# Side-chain changes at the interface of a minibinder and a DUF3846 protein

The starting design is a 94-residue minibinder that lays its first strand and first helix against a DUF3846 domain-containing protein from Eubacteriales. All structures here are computer models, and all binding outcomes are predicted from them rather than measured.

Target sequence: MNNNMMTVLLVQPGKYPVEITMEDTLQELQKQVGGTIEIVYPWPDRSVGLVCHDEGKLLGLPLNRALPEIGDAIAGNFLLCGLCDTEDGGSLCSLPPDQMAYMKQHFREPHFFIESAEGVGYFRVTPKVYDNLMGKPKKKPSREQGER

Starting design: EIVDEEQIELYGPNNGNRVEITVNVDGITSEDLKELMKLVVEIVLSYLKGNPDKMKEKLEKLRKVLRKNPNITLEFDVDEDKKEDFEKYFYEVI

A model of the two together, with the target as the first chain:
Amino acid sequence: MNNNMMTVLLVQPGKYPVEITMEDTLQELQKQVGGTIEIVYPWPDRSVGLVCHDEGKLLGLPLNRALPEIGDAIAGNFLLCGLCDTEDGGSLCSLPPDQMAYMKQHFREPHFFIESAEGVGYFRVTPKVYDNLMGKPKKKPSREQGER
Amino acid sequence: EIVDEEQIELYGPNNGNRVEITVNVDGITSEDLKELMKLVVEIVLSYLKGNPDKMKEKLEKLRKVLRKNPNITLEFDVDEDKKEDFEKYFYEVI
Repeated sequence: MNNNMMTVLLVQPGKYPVEITMEDTLQELQKQVGGTIEIVYPWPDRSVGLVCHDEGKLLGLPLNRALPEIGDAIAGNFLLCGLCDTEDGGSLCSLPPDQMAYMKQHFREPHFFIESAEGVGYFRVTPKVYDNLMGKPKKKPSREQGER
Repeated sequence: EIVDEEQIELYGPNNGNRVEITVNVDGITSEDLKELMKLVVEIVLSYLKGNPDKMKEKLEKLRKVLRKNPNITLEFDVDEDKKEDFEKYFYEVI
């Protein structure tokens, strides 16, 4: 009897990916994503499912990572899970170790998205730089020293 | 607020027109960095669309940011057959 645990990769806006262990239930998937989920398969030649919010952009969740493979970007947290075959279909399961290593590197650096009149681009940045670029709550409290 | 010693990589649109630009920064404010990033995106996307007439104002703004931040360098990693044309677009106009 399995307790239905799986080891997957969690990718969050502005952060390095982290390996987590979770139950393979819909309830736990929704908890990690923050709502109703959708599963996409950006890499047809891999047994990897990407679990994300099905309306993340509409809800204003922050853009997380670009996926050039499908011409899109994911908003909010997402999970990378393995796909395990049953006789009649697939189910989510642990991300195999080789895919875990690949995906950790592939999604290592956060993406900072830039909107412009010519379209949307993104830069790979560290979490520190990401936070600096996103952290505008500081509206110059200082009129201080050494600055004009 | 200050970003030190970072390599920041721009990835262009897919579909076979890949342009990768590494922006090396040291001592730039977050505000100036965001402006730089926006200018680079606009310039690259305009280049890829073949729309040079919108570029002159953006390139002048880019020059101002680069003069204010002399420790910034731009490195282009593009296909060999496009490298000379792309560098000419950036360096001779800038």

The binder's first strand pairs with a target strand, with backbone hydrogen bonds from Glu9 to the target's Arg124 and from Tyr11 to the target's Tyr122. Binder residues Ile8, Leu10, Met37, Val40 and Val41 surround the target's Phe123. The binder's helix runs from the target's Asn132 and Leu133, past Ile114, to Glu118, which forms a salt bridge with the binder's Lys49.

Each variant is built on the current lead, initially the starting design. Changed residues always belong to the binder, and residues numbered above 100 to the target.

## 1. Positions 6, 11, 42 and 49

This variant has leucine in place of Glu6 and of Glu42, tryptophan in place of Tyr11, and glutamate in place of Lys49. In summary, it is a predicted setback and is set aside.

The binder shifts, and both backbone bonds to the target strand disappear. Trp11 still touches Tyr122 but leaves Arg124 for the target's Ala66 and Asp72. Leu6 cannot keep the hydrogen bond to Thr126, Leu42 only grazes Ser116, and Glu49 replaces the salt bridge with a like charge near Glu118. The bulkier ring and the charge reversal are both plausible causes.

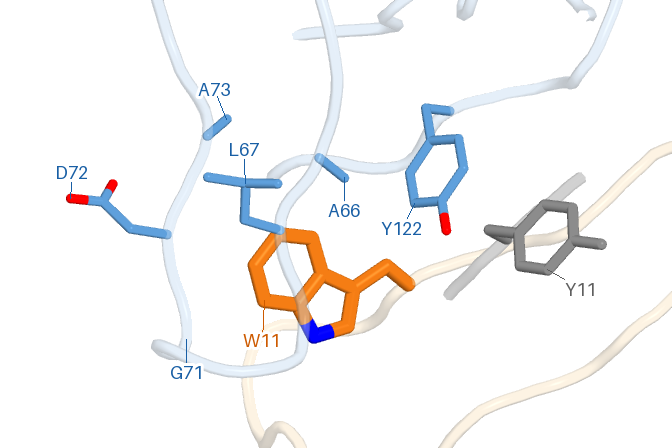
Tryptophan in place of Tyr11 near the target's Ala66, Asp72 and Tyr122, with the old binder laid onto the new pose (old side chain gray, new orange, target residues blue). Each close-up shows one of several predicted models, with close polar atoms joined by dashes; the text goes by what most predictions agree on, which may be fewer bonds.

## 2. Positions 1, 2, 9 and 38

Phenylalanine stands in place of Glu1 and of Ile2, methionine in place of Glu9, and leucine in place of Lys38. The predicted effect on target engagement is neutral, so the current lead stays.

Phe1 rests on Lys128 and Asn132, Phe2 finds no stable partner, and Leu38 covers Ser116 as well as Ile114. Met9 lies against Arg124 but lacks the salt bridge and backbone bond, while Tyr11 loses its hydrogen bonds. Added nonpolar contact may offset the weaker strand pairing.

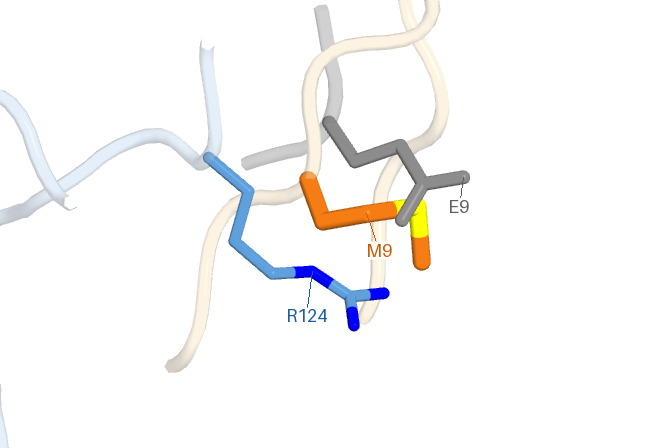
Methionine in place of Glu9, beside the target's Arg124.

## 3. Positions 30, 40, 45 and 46

The changes are aspartate in place of Ser30, proline in place of Val40, methionine in place of Leu45, and glycine in place of Ser46. Versus the current lead, the variant is predicted to bind far worse, and it is dropped.

No reliable placement emerges, so new contacts cannot be read. All these positions lie in the helix that meets Asn132, Phe123 and Glu118. Proline lacks the amide hydrogen a helix needs, and glycine adds flexibility, so a disrupted helix is a reasonable inference.

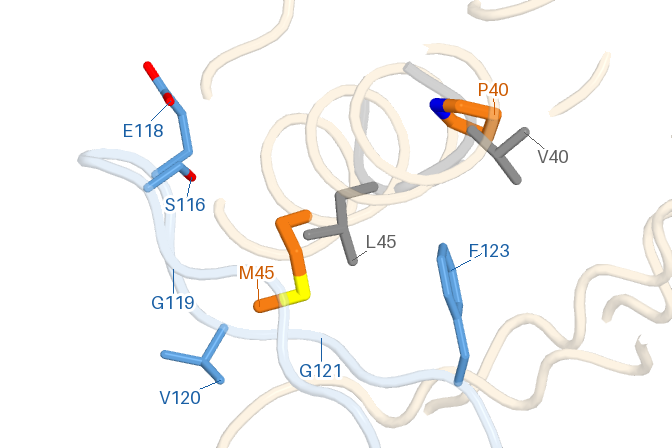
Methionine in place of Leu45 and proline in place of Val40, with the target's Glu118, Gly119 and Phe123.

## 4. Positions 6 and 33

Here aspartate is in place of Glu6 and phenylalanine in place of Leu33. The pair amounts to a large predicted setback and is not kept.

Again the model cannot place the binder with confidence. Glu6 had bonded to Thr126 and touched Val129, and the shorter aspartate may not reach. Leu33 had sat against Leu133, where a rigid ring may not fit. The two effects cannot be separated.

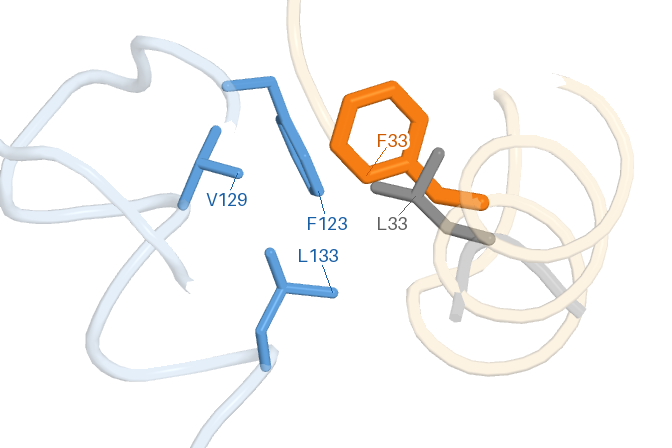
Phenylalanine in place of Leu33, with the target's Phe123, Val129 and Leu133.

## 5. Positions 9, 10 and 33

This variant carries aspartate in place of Glu9, histidine in place of Leu10, and tyrosine in place of Leu33. Predicted target engagement is greatly reduced, and the current lead stands.

Tyr33 still touches Leu133, but the binder moves. Asp9 and His10 lose hold of Arg124 and Phe123, and Tyr11 gives up its backbone bond to Tyr122 and meets the target's Asp72 and Ala73. Aspartate is a poor strand former and histidine is polar for a site beside Phe123, so either could loosen the pairing. The ring at position 33 is also suspect.

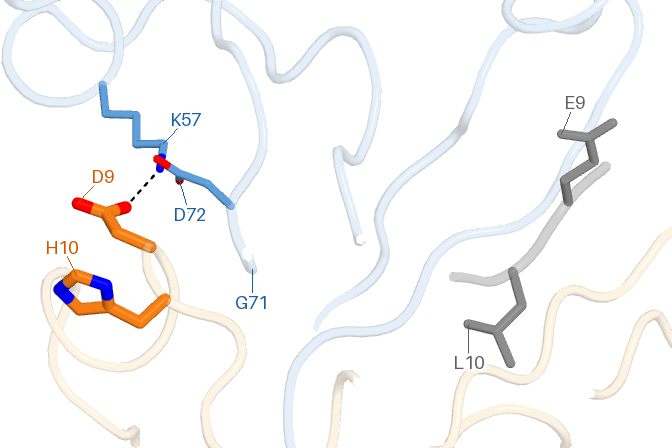
Aspartate in place of Glu9 and histidine in place of Leu10, with the target's Lys57, Gly71 and Asp72 and the old binder laid onto the new pose.

## 6. Positions 3 and 38

Leucine is in place of Val3 and tyrosine in place of Lys38. The variant is expected to bind about as well as the current lead, which is retained.

Leu3 settles on Asn132, which valine only brushed, but Ser30 loses its contact there. Tyr38 lies on Ile114 as lysine did, so the ring gains no new partner.

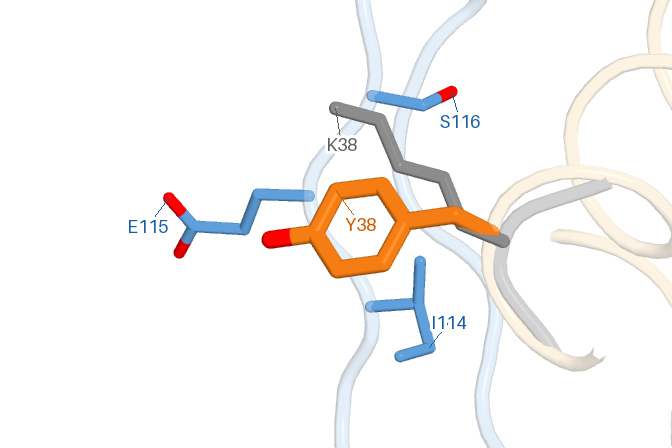
Tyrosine in place of Lys38, with the target's Ile114, Glu115 and Ser116.

## 7. Positions 38 and 41

With histidine in place of Lys38 and tyrosine in place of Val41, the predicted result is neutral, and neither change is carried forward.

His38 keeps the contact with Ile114. Tyr41 leaves Phe123, extends over Val120 and hydrogen-bonds to the backbone of Gly119 and Val120. Meanwhile Met37, Glu42 and Leu45 lose contact with Ile114, Ser116 and Gly119 respectively, which may cancel the gain.

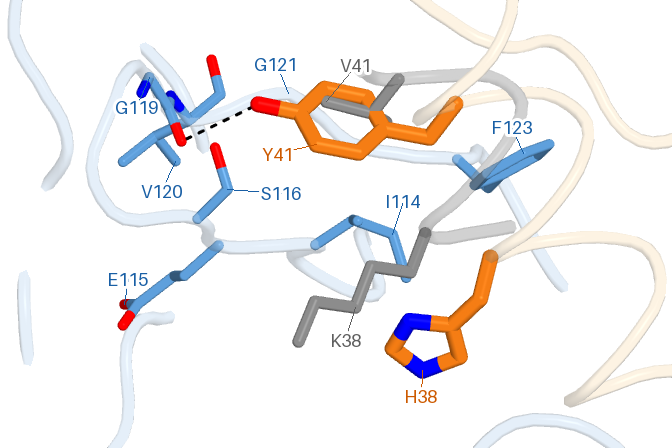
Tyrosine in place of Val41 and histidine in place of Lys38, with the target's Ile114, Gly119, Val120 and Gly121.

## 8. Positions 37, 38 and 41

This variant has leucine in place of Met37, isoleucine in place of Lys38, and phenylalanine in place of Val41. Modelled engagement is comparable to that of the current lead, which remains.

Phe41 trades Phe123 for Val120 while keeping Ile114 and Gly121. Leu37 holds Phe123 and Leu133 but no longer reaches Phe112 or Ile114, and Ile38 scarcely meets Ile114. The Glu6 hydrogen bond to Thr126 and the Lys49 salt bridge also lapse, without an evident net cost.

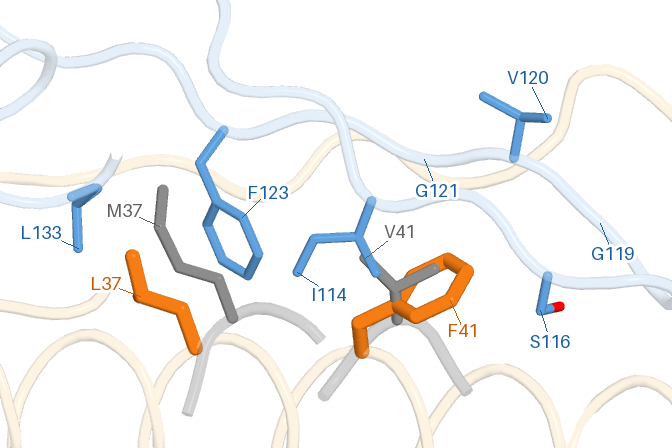
Phenylalanine in place of Val41 and leucine in place of Met37, with the target's Ile114, Val120, Phe123 and Leu133.

## 9. Positions 9, 11 and 12

The changes are valine in place of Glu9, phenylalanine in place of Tyr11, and methionine in place of Gly12. The variant is predicted to bind better and becomes the current lead.

Both backbone bonds survive. Val9 rests against Arg124 instead of forming a salt bridge, and Phe11 stays on Tyr122 and Arg124 without tyrosine's hydrogen bond. Met12 adds contact with Gly121, though Glu6 releases Thr126. Valine and methionine favor a strand more than the residues they replace, so firmer pairing and added nonpolar contact may together explain the gain.

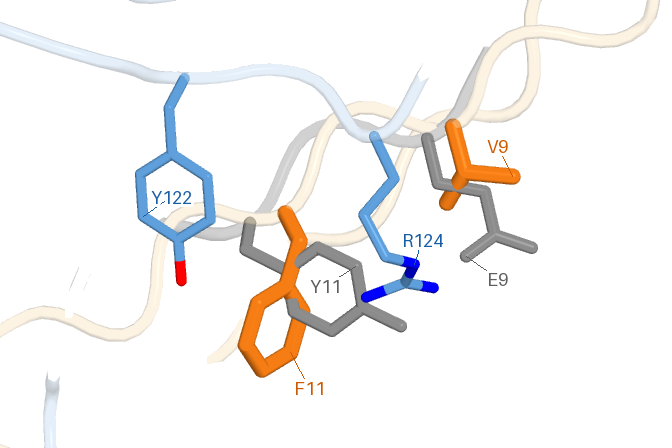
Phenylalanine in place of Tyr11 and valine in place of Glu9, with the target's Tyr122 and Arg124.

## 10. Positions 6, 13 and 20

Valine stands in place of Glu6, alanine in place of Pro13, and arginine in place of Glu20. Taken together, these are a predicted setback and are discarded.

Val6 touches Val129 as glutamate did, and position 20 stays clear of the target. Ala13 loses proline's contact with Tyr122, Phe11 loses both its packing and its backbone bond there, and Val9 no longer lies against Arg124. Pro13 may therefore help seat this end of the strand, although it is not tested alone.

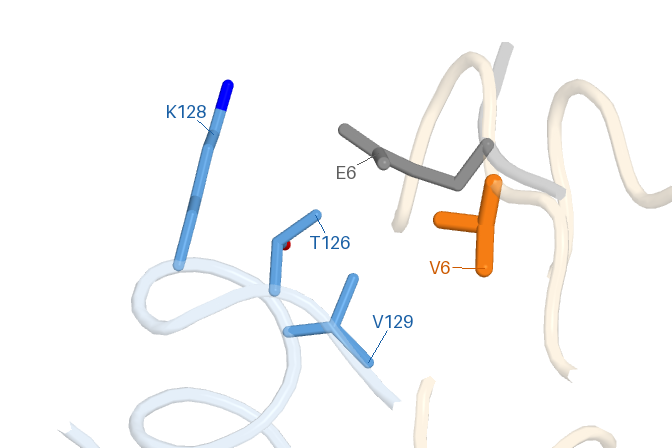
Valine in place of Glu6, with the target's Thr126, Lys128 and Val129.

## 11. Positions 8 and 41

Here leucine is in place of Ile8 and phenylalanine in place of Val41. Predicted engagement improves, and both changes pass into the current lead.

Leu8 keeps Phe123 and Val125 but leaves Val129. Phe41 moves off Phe123 and spreads across Ile114, Glu115, Val120 and Gly121, where glycine's lack of a side chain plausibly makes room for a ring. Glu6 regains its bond to Thr126 and Ser30 bonds to Asn132, while Met37 and Glu42 lose Ile114 and Ser116. Phe41 also appears in the neutral variant 8, so any benefit seems to depend on the surrounding residues.

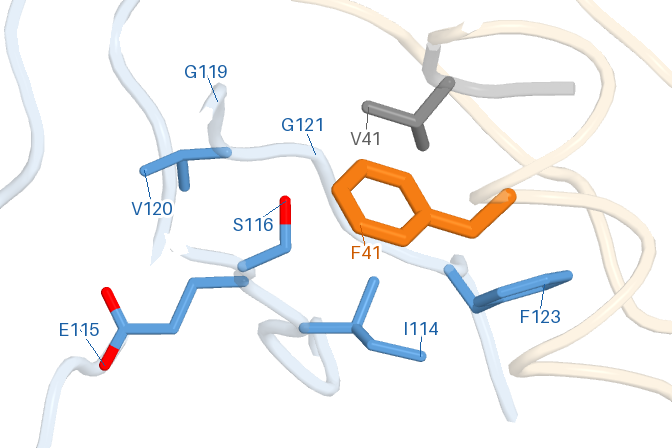
Phenylalanine in place of Val41, with the target's Ile114, Glu115, Val120 and Gly121.

## 12. Positions 3, 10, 30 and 60

This variant has isoleucine in place of Val3, phenylalanine in place of Leu10, valine in place of Ser30, and leucine in place of Glu60. It is expected to bind better than the current lead and takes its place.

Phe10 spans Gly121 as well as Phe123. Ile3 and Val30 both rest on Asn132, at the cost of serine's hydrogen bond, and Leu60 stays off the target. Val40 regains Phe123 and Phe41 reaches Ser116, though Leu45 leaves Gly119. Fuller nonpolar coverage is a likely reason, but no single change can be credited.

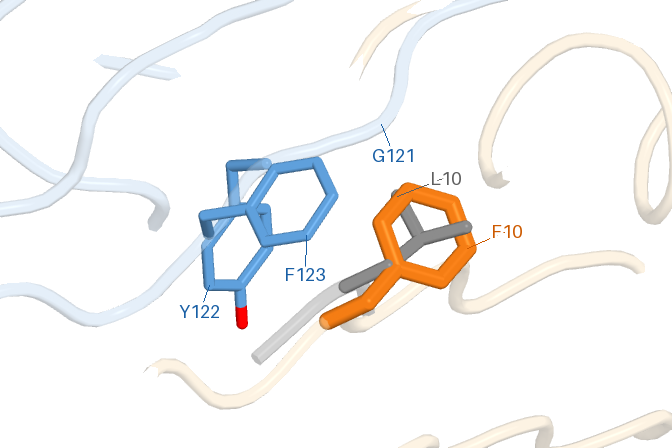
Phenylalanine in place of Leu10, with the target's Gly121, Tyr122 and Phe123.

## 13. Positions 37, 47 and 93

Leucine is in place of Met37, phenylalanine in place of Tyr47, and tyrosine in place of Val93. Overall this is predicted to be neutral, and the current lead is unchanged.

Positions 47 and 93 have no lasting target contact before or after. Leu37 retains Phe123 and Leu133 but falls short of Phe112, and Leu8 slips off Phe123. These losses appear tolerable.

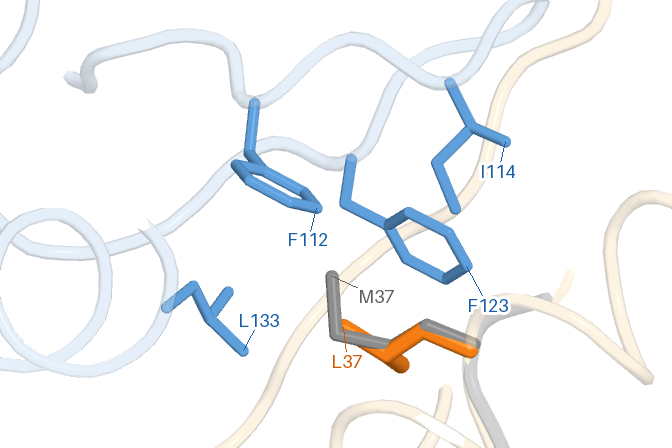
Leucine in place of Met37, with the target's Phe112, Phe123 and Leu133.

## 14. Positions 49 and 89

With isoleucine in place of Lys49 and arginine in place of Tyr89, predicted engagement stays comparable, and neither change is adopted.

Lys49 had been resting on Glu118, which Ile49 only grazes, while Leu45 recovers Gly119. Position 89 is away from the interface. A positive charge at position 49 thus seems dispensable in this design.

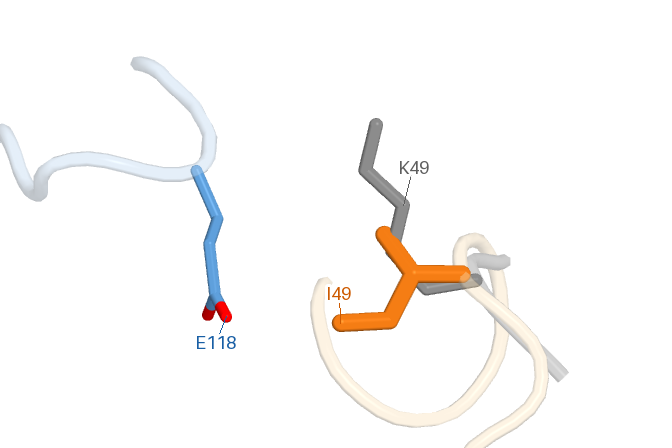
Isoleucine in place of Lys49, beside the target's Glu118.

## 15. Positions 37, 68 and 74

The changes are leucine in place of Met37, arginine in place of Lys68, and phenylalanine in place of Leu74. The variant is predicted to bind about as well as the current lead, which is kept.

Positions 68 and 74 do not engage the target. As in variant 13, Leu37 misses Phe112 and Leu8 loses Phe123, which suggests that leucine rearranges this corner of the interface at little cost.

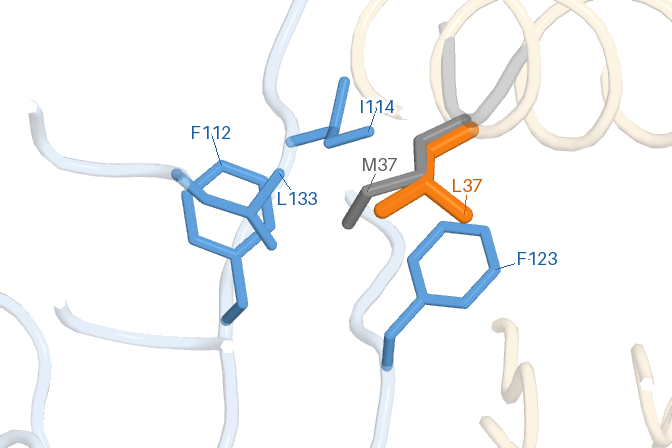
Leucine in place of Met37, shown with the target's Phe112, Ile114, Phe123 and Leu133.

## 16. Positions 10, 11, 34 and 45

This variant has leucine in place of Phe10 and of Phe11, alanine in place of Lys34, and histidine in place of Leu45. It is a predicted setback and is not carried forward.

Leu11 preserves the contacts with Tyr122 and Arg124, and His45 adds a hydrogen bond to the backbone of Glu118. However, Leu10 no longer covers Gly121, Ala34 hardly reaches Leu133, and both Leu8 and Val40 lose Phe123. The smaller side chains probably leave the center underfilled.

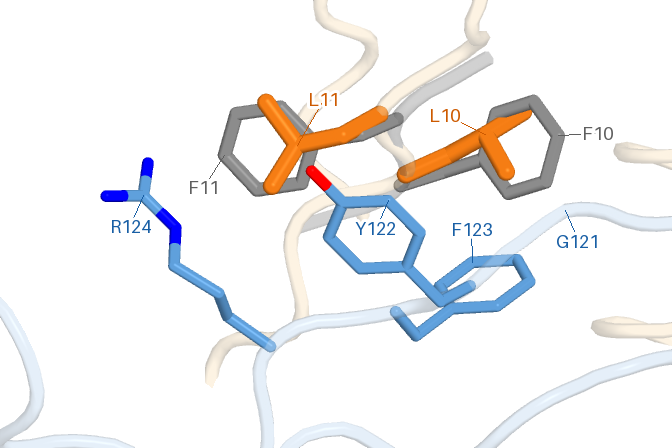
Leucine in place of Phe11 and of Phe10, with the target's Gly121, Tyr122, Phe123 and Arg124.

## What the predictions favor

The best design is variant 12, which also inherits the changes of variants 9 and 11. Its interface is modelled with confidence, and it is predicted to bind far better than the starting design.

Final design: EIIDEEQLVFFMPNNGNRVEITVNVDGITVEDLKELMKLVFEIVLSYLKGNPDKMKEKLLKLRKVLRKNPNITLEFDVDEDKKEDFEKYFYEVI

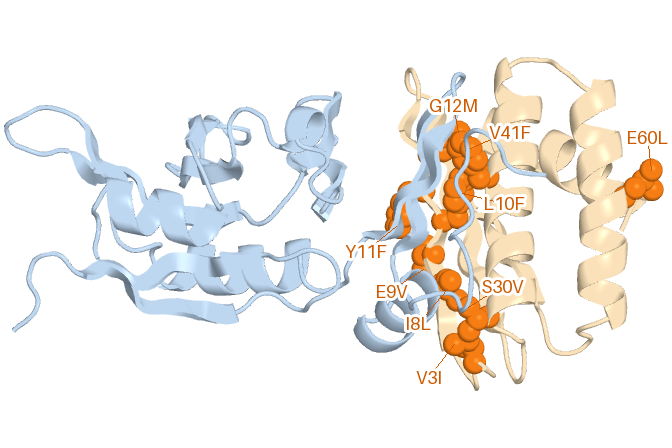
The final complex, with the target pale blue, the binder pale orange, and side chains that differ from the start as orange spheres.

Because changes come in groups, the preferences at single positions are inferences. The predictions favor a binder strand paired through its backbone with the target's Tyr122 and Arg124, using valine at position 9, phenylalanine at 11, and methionine and proline at 12 and 13. A salt bridge to Arg124 appears unnecessary.

Around the target's Phe123, they favor close nonpolar packing from Leu8, Phe10, Val40 and methionine or leucine at 37. Phe41 suits the surface from Ile114 to Gly121 when paired with Leu8. Ile3 and Val30 cover Asn132, while Leu33 and Lys34 cover Leu133. Position 38 accepts varied side chains, and 49 tolerates isoleucine.

The features to avoid are those seen only in variants predicted to bind worse: proline or glycine within the contacting helix, a ring at 33, aspartate at 9, histidine at 10, tryptophan at 11, a negative charge facing Glu118, and the tested replacements of Glu6 and Pro13. Above all, the predictions favor keeping the strand pairing and helix intact while filling the space around the target's Gly121 and Phe123.